Recognizing a helical surface on a hemerythrin domain protein

A site that mixes oily, charged and backbone groups poses a problem of placement: a binder must cover the hydrocarbon without stranding polar atoms away from water. The target here, a hemerythrin domain-containing protein from Paracoccaceae, presents such a site across several helices and neighboring loops. The binder is a helical miniprotein of 66 residues. Nothing here has been assayed, and every structure and effect on binding is a model's prediction.

Target sequence: MTDDTLSNRTALPDEFRLILRDLPREGWPAHPGFNGLAAFWLDRHLAFRRVLSHLETDAHALIDRRIDPDEHARRLVRLGSGLLNDLIGHHQIEDEAYFPELAALEPGIARGFEMLDRDHHALHELIDSFAAGANTVLRQEGEAARREAMARFLPDLTRFSRLLDRHLEDEEDLVLPVVLKHRVG

Starting binder sequence: ESYVKIVLAFLKEFEQLAKNGDEDDLEKFEKAYENGLNALKERGADEEDIEKLKKKYEEVKKKFLQ

This is the structural model for those sequences.
Amino acid sequence: MTDDTLSNRTALPDEFRLILRDLPREGWPAHPGFNGLAAFWLDRHLAFRRVLSHLETDAHALIDRRIDPDEHARRLVRLGSGLLNDLIGHHQIEDEAYFPELAALEPGIARGFEMLDRDHHALHELIDSFAAGANTVLRQEGEAARREAMARFLPDLTRFSRLLDRHLEDEEDLVLPVVLKHRVG
Amino acid sequence: ESYVKIVLAFLKEFEQLAKNGDEDDLEKFEKAYENGLNALKERGADEEDIEKLKKKYEEVKKKFLQ
Repeated sequence: MTDDTLSNRTALPDEFRLILRDLPREGWPAHPGFNGLAAFWLDRHLAFRRVLSHLETDAHALIDRRIDPDEHARRLVRLGSGLLNDLIGHHQIEDEAYFPELAALEPGIARGFEMLDRDHHALHELIDSFAAGANTVLRQEGEAARREAMARFLPDLTRFSRLLDRHLEDEEDLVLPVVLKHRVG
Repeated sequence: ESYVKIVLAFLKEFEQLAKNGDEDDLEKFEKAYENGLNALKERGADEEDIEKLKKKYEEVKKKFLQ
């Protein structure tokens, strides 16, 4: 029995690991096809993870009074809006182009790409909640109110970061083996 | 077929990155095009598919020139 919902998943389900078993992560950097689309995909995902890490660090700094609140607000606007715009654009290309074609190359794991598409629907709701929470923090007047709003937002930010990371890792484990096996890009 | 579409999607990703004005992204874009073009030629892609890639390249390149 496999519960493949994003909230309950702890790894890419075994049924979708067929190609990954032959091409495990530790071998990817040495693969002759690595230095194109595969490396780009991982770098893109690393950038998303880095932005979320900064947002979490900044949130704690604000709560702990270690960052000027106006500086924090400027960083939240810049990093938050950039992250959300980049995620929306990246997911759109995946849903419209990458996933259908990768699934066609490997029909035996095609349902894994359907799972990732469902993840994008769940993440869409989390993106909306992130935007709403960030805007609530930004519209507070006074340092104490802003810290209180950030403290209330932080659990949602942490949950978003965790679920996005789960999704990105499983996507990598599904996508990279197909890209490398078929030498696409 | 699927290879062509995946390479086109790869180039399309650079449309978003072009907004940042990063010289590294332009260099990566040029490399992605060269690699994609060579890969399609090695796989025997027809002239129509090669032309699709060239058109996408020019389209995205304009974004870097803004």

At the outset the binder's first helix makes most of the contacts, with Ile6, Phe10 and Glu13 facing a surface that includes the target's Leu37, Phe40 and Tyr98. Each step applies one or more swaps to the current lead, the best design so far, and is judged against it.

The I6R/K12W/E13L variant is predicted to underperform the starting design by a wide margin. No reliable bound arrangement emerges, so only the old contacts offer clues. Binder Ile6 lies against target Tyr98, Glu101, Leu102 and Val184, while binder Glu13 hydrogen-bonds to target His90 and Tyr98. The swaps put charge in a largely oily niche and hydrocarbon in place of a polar partner. Either could be costly, as could the bulky tryptophan.

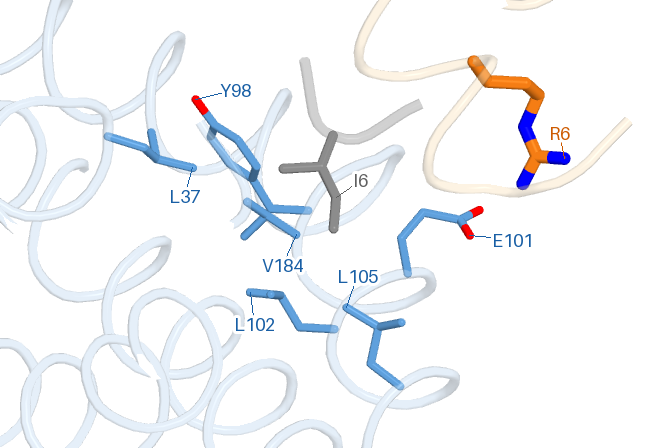
I6R overlaid on the earlier pose near target Tyr98, Glu101, Leu102 and Val184, with the old side chain gray, the new one orange and target residues blue. Throughout, dashed lines are the polar contacts of just the one model drawn; the text follows the consensus of the predictions, so the two can differ.

In this binder, V7L boosts predicted binding and gives a new lead. Neither valine nor leucine keeps a steady contact with the target, so the contacts do not directly explain the gain. Leucine favors helices more than valine does and may help seat the binder. Elsewhere, binder Phe10, Leu17 and Lys28 gain packing against target Tyr98, Arg44 and Ala39 respectively, while a few other contacts lapse.

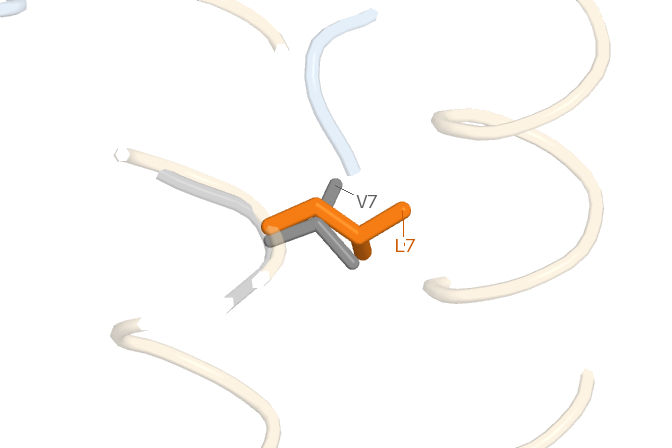
V7L, with no target residue close enough to be drawn.

If I6V/F10W/G36P were made, binding would be expected to suffer badly. The model cannot place this variant with confidence. Valine shortens binder Ile6, tryptophan enlarges a ring already fitted against target Leu37, Phe40 and Tyr98, and proline may distort the binder's second helix. Their effects cannot be separated.

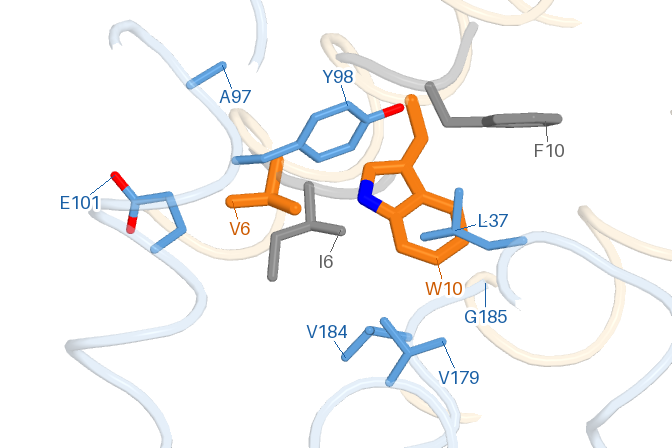
I6V and F10W overlaid on the earlier pose, near target Leu37, Tyr98, Glu101 and Val184.

When L17Y is introduced into the current lead, predicted binding is left essentially unchanged. Tyrosine rests on target Phe40 and Arg44 just as leucine does, so the position appears to have room for a ring without rewarding it here. The swap is not kept.

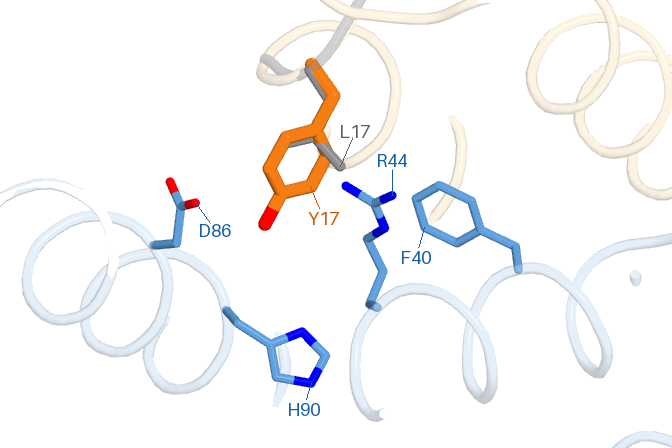
L17Y beside target Phe40, Arg44, Asp86 and His90.

Carrying K12R/E13N/K28R, the binder is predicted to attach far less firmly, and no dependable pose is found. In the current lead, binder Glu13 forms a salt bridge with target Arg44 as well as its hydrogen bonds. Asparagine is shorter and neutral, which makes it a plausible culprit. The arginines preserve charge but could also matter, particularly where binder Lys28 pairs with target Asp43.

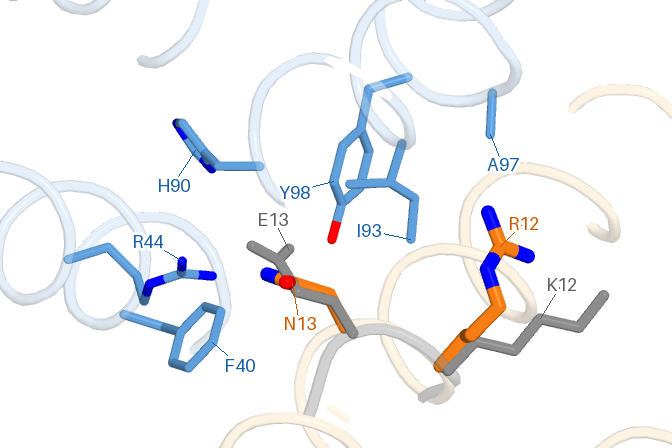
E13N and K12R overlaid on the earlier pose, near target Arg44, His90, Ile93 and Tyr98.

As long as S2Y/K31A/A32L is included, the binder is expected to fall far short of the current lead. Its placement becomes uncertain. Binder Ser2 had hydrogen-bonded to target Glu101, Lys31 had leaned on target Asn35, and Ala32 had nestled against target Gly36, Leu37 and Gly185. Enlarging small residues at such close approaches may hold the surfaces apart.

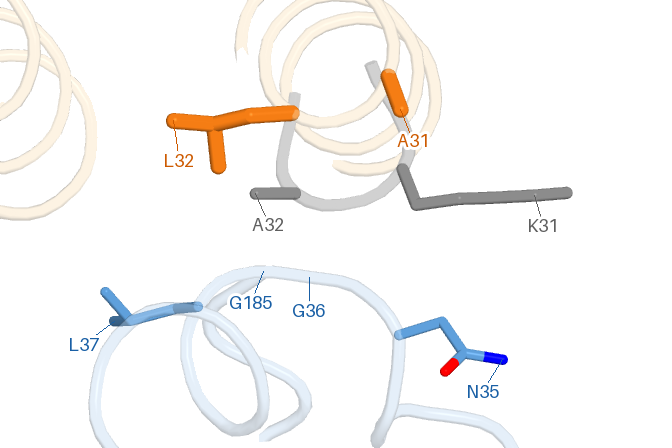
A32L and K31A beside target Asn35, Gly36, Leu37 and Gly185.

The Y3N/K12T/L17E variant underperforms the current lead in predicted binding. Binder Tyr3 covers target Leu105, His182 and Val184 and hydrogen-bonds to the histidine, whereas asparagine only grazes His182 and Val184. Binder Glu17 gains a salt bridge to target Arg44 but gives up leucine's packing, and position 12 stays marginal. The new ion pair seemingly cannot repay the lost nonpolar contact.

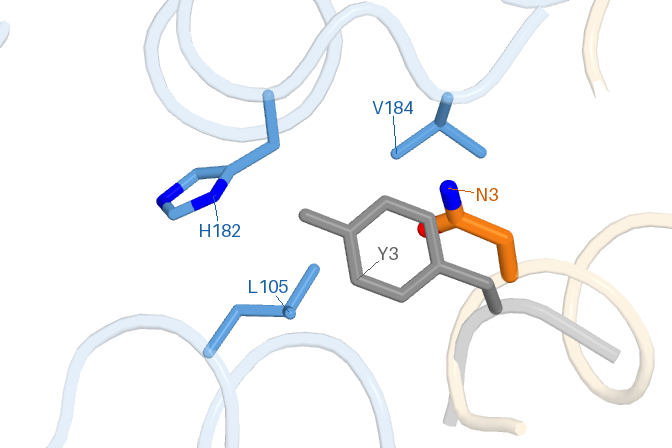
Y3N beside target Leu105, His182 and Val184.

In this binder, Y3H/I6V/A9D sharply reduces computed binding and leaves no trustworthy pose. The first two swaps shrink side chains that pack around target Val184. The third puts a carboxylate where binder Ala9 meets target Ile93 and Tyr98, probably an expensive place to shed water. Any of them could contribute.

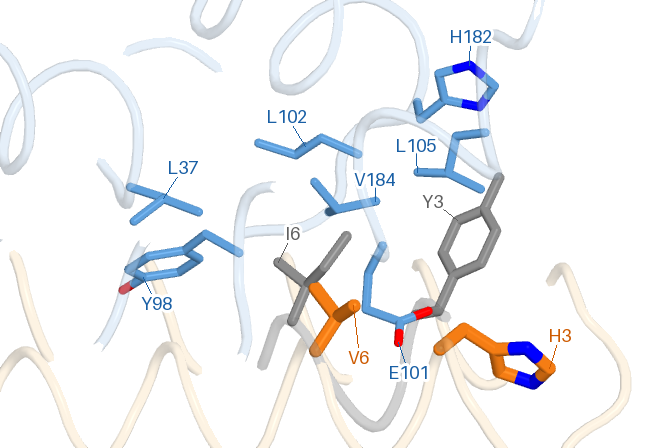
I6V and Y3H overlaid on the earlier pose, near target Tyr98, Leu105, His182 and Val184.

If K12I/L17Y/E48K were made, binding would be expected to improve, and this variant becomes the current lead. Binder Ile12 packs against target Ile93, which lysine had only brushed. Binder Tyr17 now lies on target Arg44 and Asp86, while position 48 has no steady contact before or after. Binder Glu27 also gains a hydrogen bond to target Asn35. Since L17Y alone was neutral, the benefit presumably involves the other swaps or the combination.

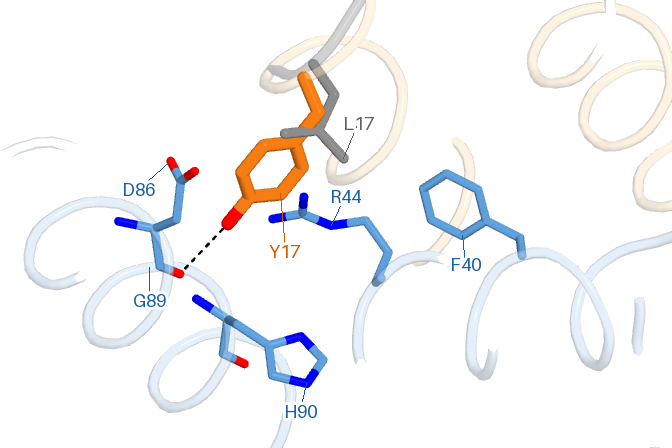
L17Y near target Phe40, Arg44, Asp86 and His90.

When N35S is introduced, predicted binding is greatly weakened. The binder's Asn35 hydrogen-bonds to the backbone of target Gly33 and Gly185, linking two loops. Serine keeps only the bond to Gly185. Binder Glu27 also loses its bond to the target's own Asn35, and binder Lys28 its packing on target Ala39 and Phe40. This lone swap suggests that the amide's reach and bonding pattern anchor the second helix.

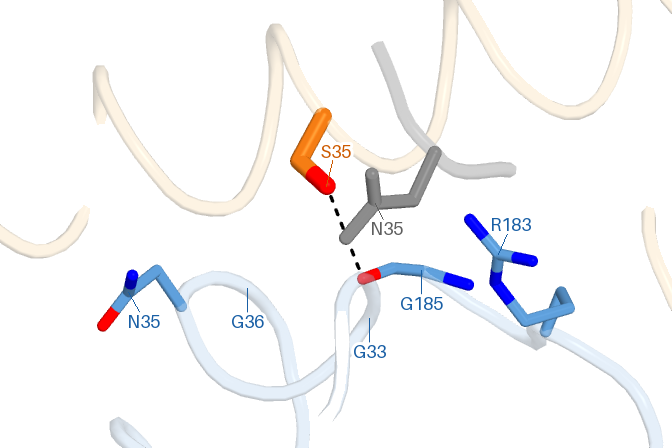
N35S among target Gly33, Asn35, Arg183 and Gly185.

Carrying F10P/N35V/K62S, the binder is modelled as attaching much less firmly, with no credible pose. Proline removes the Phe10 ring and may kink the first helix, while valine cannot make the side-chain hydrogen bonds of binder Asn35. Binder Lys62 had no steady target contact, so the other swaps are likelier causes.

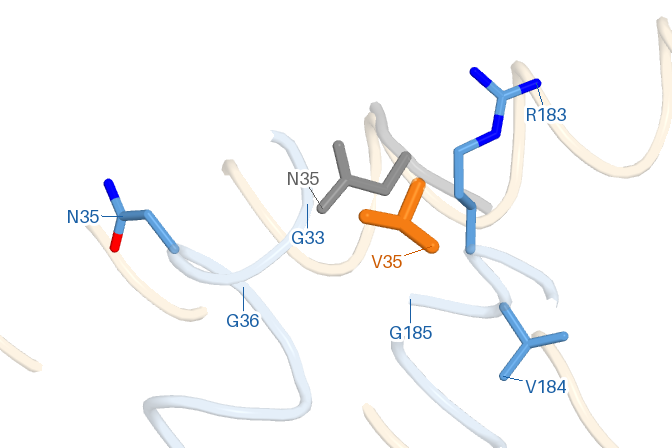
N35V overlaid on the earlier pose, near target Gly33, Arg183 and Gly185.

With F10I included, the binder is expected to underperform the current lead. Phenylalanine spans target Leu37 and Phe40, and its backbone hydrogen-bonds to target Tyr98. Isoleucine touches Leu37, Tyr98 and Val184 but loses both Phe40 and that bond. Contacts also shift at binder Ser2, Tyr3 and Glu13. Being hydrophobic is apparently not enough here, and the ring's shape seems to matter.

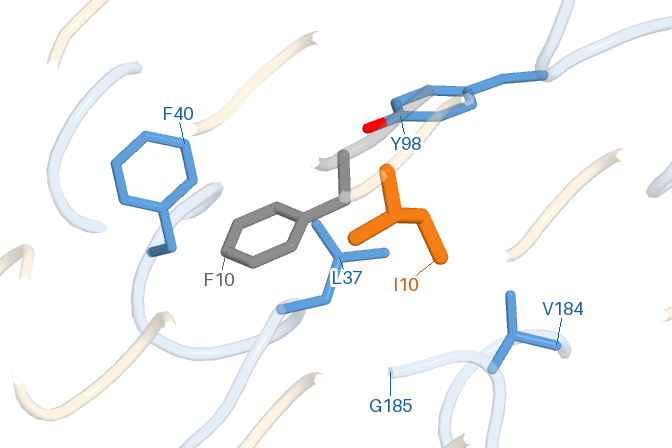
F10I among target Leu37, Phe40, Tyr98 and Val184.

The A9S/K31E/E42V variant's predicted binding falls far below that of the current lead, and its pose is unresolved. Serine adds a hydroxyl against target Ile93 and Tyr98, glutamate reverses the charge beside target Asn35, and binder position 42 had no steady contact. The old contacts do not single out a cause.

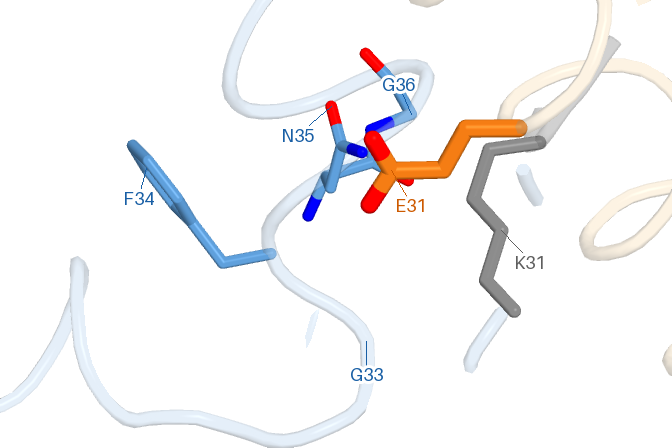
K31E overlaid on the earlier pose, near target Gly33, Phe34, Asn35 and Gly36.

In this binder, Q16M/K28I/K31N raises predicted binding, and all three swaps are carried forward. Binder Ile28 gives up lysine's salt bridge to target Asp43 and packs on target Gly36, Ala39 and Phe40. Binder Asn31 hydrogen-bonds to the backbone of target Asn35, where lysine had merely rested on that residue. Position 16 has no steady contact either way. A closer nonpolar fit and a backbone bond may together outweigh the lost ion pair.

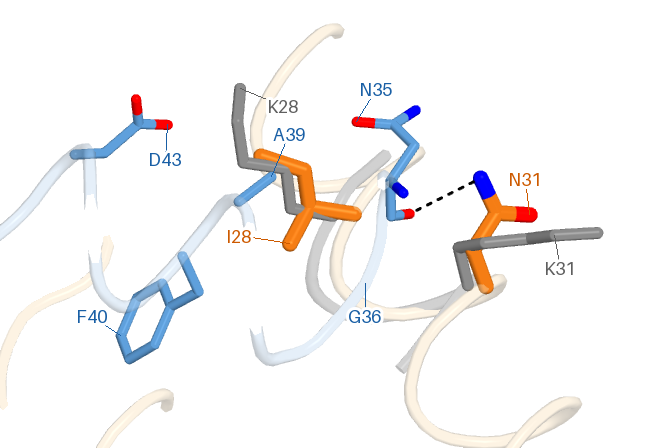
K28I and K31N beside target Asn35, Gly36, Ala39, Phe40 and Asp43.

If F10L/Y17L/E27R were made, modelled binding would be severely compromised. Binder Leu10 keeps target Phe40 and the bond to Tyr98 but no longer reaches Leu37, so, like isoleucine, it covers only part of the ring's footprint. Binder Leu17 loses target Asp86, and Arg27 loses the bond to target Asn35. The salt bridge from binder Glu13 to target Arg44 also disappears, suggesting damage spread across the interface.

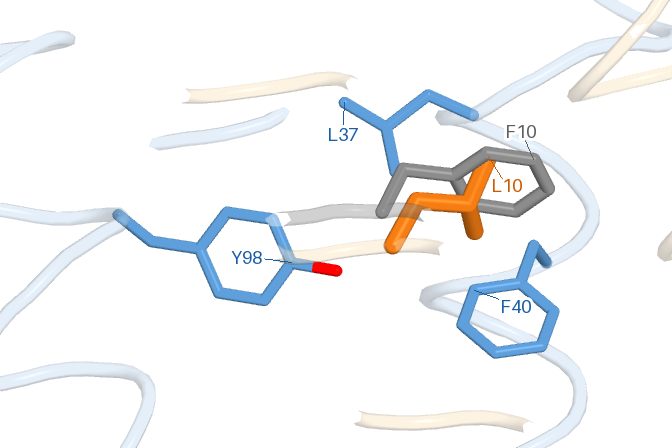
F10L beside target Leu37, Phe40 and Tyr98.

When I6V/L7I/F14L is introduced, predicted binding drops steeply and the binder settles in a different pose. Binder Val6 now meets target Ile93, having left isoleucine's niche. Binder Ile7 moves onto target Phe40, while Leu14 loses the contact that phenylalanine made there. Even conservative swaps, taken together, seem able to unseat this helix.

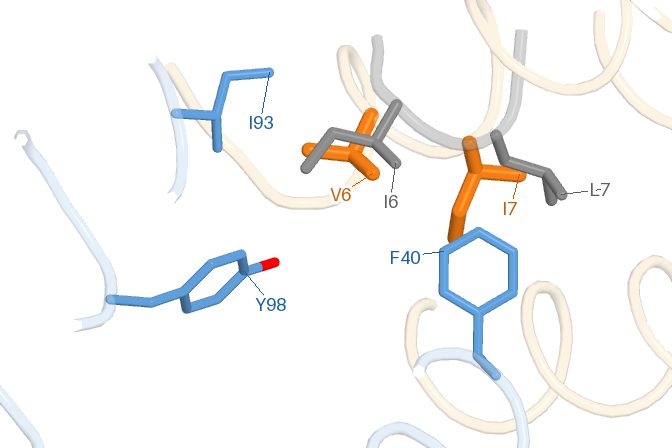
I6V and L7I with the old binder overlaid on the new pose, near target Phe40, Ile93 and Tyr98.

Carrying Y3F/Y17M/N35H, the binder is expected to attach far less firmly. Binder Phe3 retains tyrosine's packing but lacks its hydrogen bond to target His182, and binder Met17 trades target Asp86 for Phe40. Binder His35 rests on target Asn35 and Gly36, forfeiting asparagine's bonds to target Gly33, Arg183 and Gly185. That loss echoes N35S, although the other swaps may share the blame.

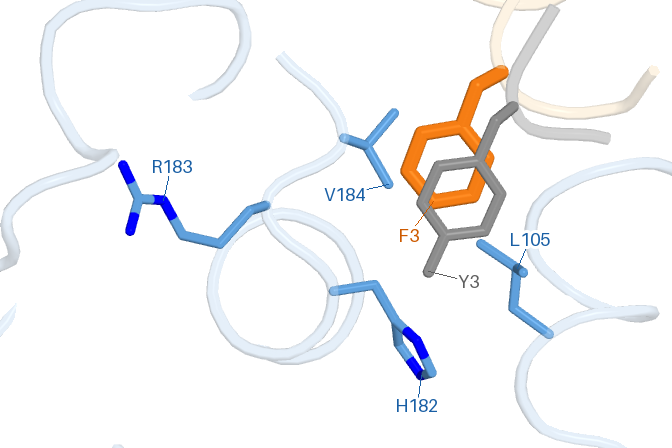
Y3F beside target Leu105, His182, Arg183 and Val184.

The best design overall carries V7L/K12I/Q16M/L17Y/K28I/K31N/E48K. It is predicted to bind far better than the start, and its interface is modelled with confidence.

Final binder sequence: ESYVKILLAFLIEFEMYAKNGDEDDLEIFENAYENGLNALKERGADEKDIEKLKKKYEEVKKKFLQ

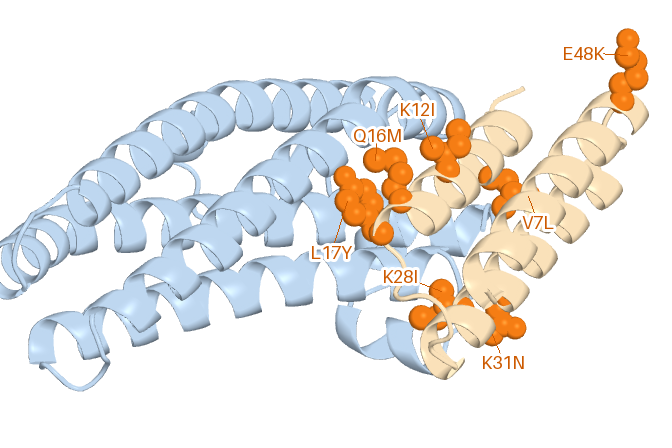
The final complex, with the target pale blue, the binder pale orange and the side chains that differ from the start as orange spheres.

For this target, the predictions favor a well-fitted nonpolar center held by precise polar contacts. Single swaps give the clearest evidence, supporting phenylalanine at binder position 10 to span target Leu37 and Phe40, asparagine at 35 to link the target's loops, and leucine over valine at 7, away from the main contacts.

Grouped swaps support the rest less directly. The favored binder keeps Tyr3 against target His182, Ile6 in the niche by target Leu102, Phe14 on target Phe40, and Glu13 paired with target Arg44, His90 and Tyr98. It has small residues at 2, 9 and 32, isoleucine at 12 and 28, and asparagine at 31 to meet the target's backbone. Position 17 accepts leucine or tyrosine. The predictions discourage charge in the oily center, bulk at close approaches, proline within the helices, and trading well-fitted packing or backbone hydrogen bonds away for a salt bridge.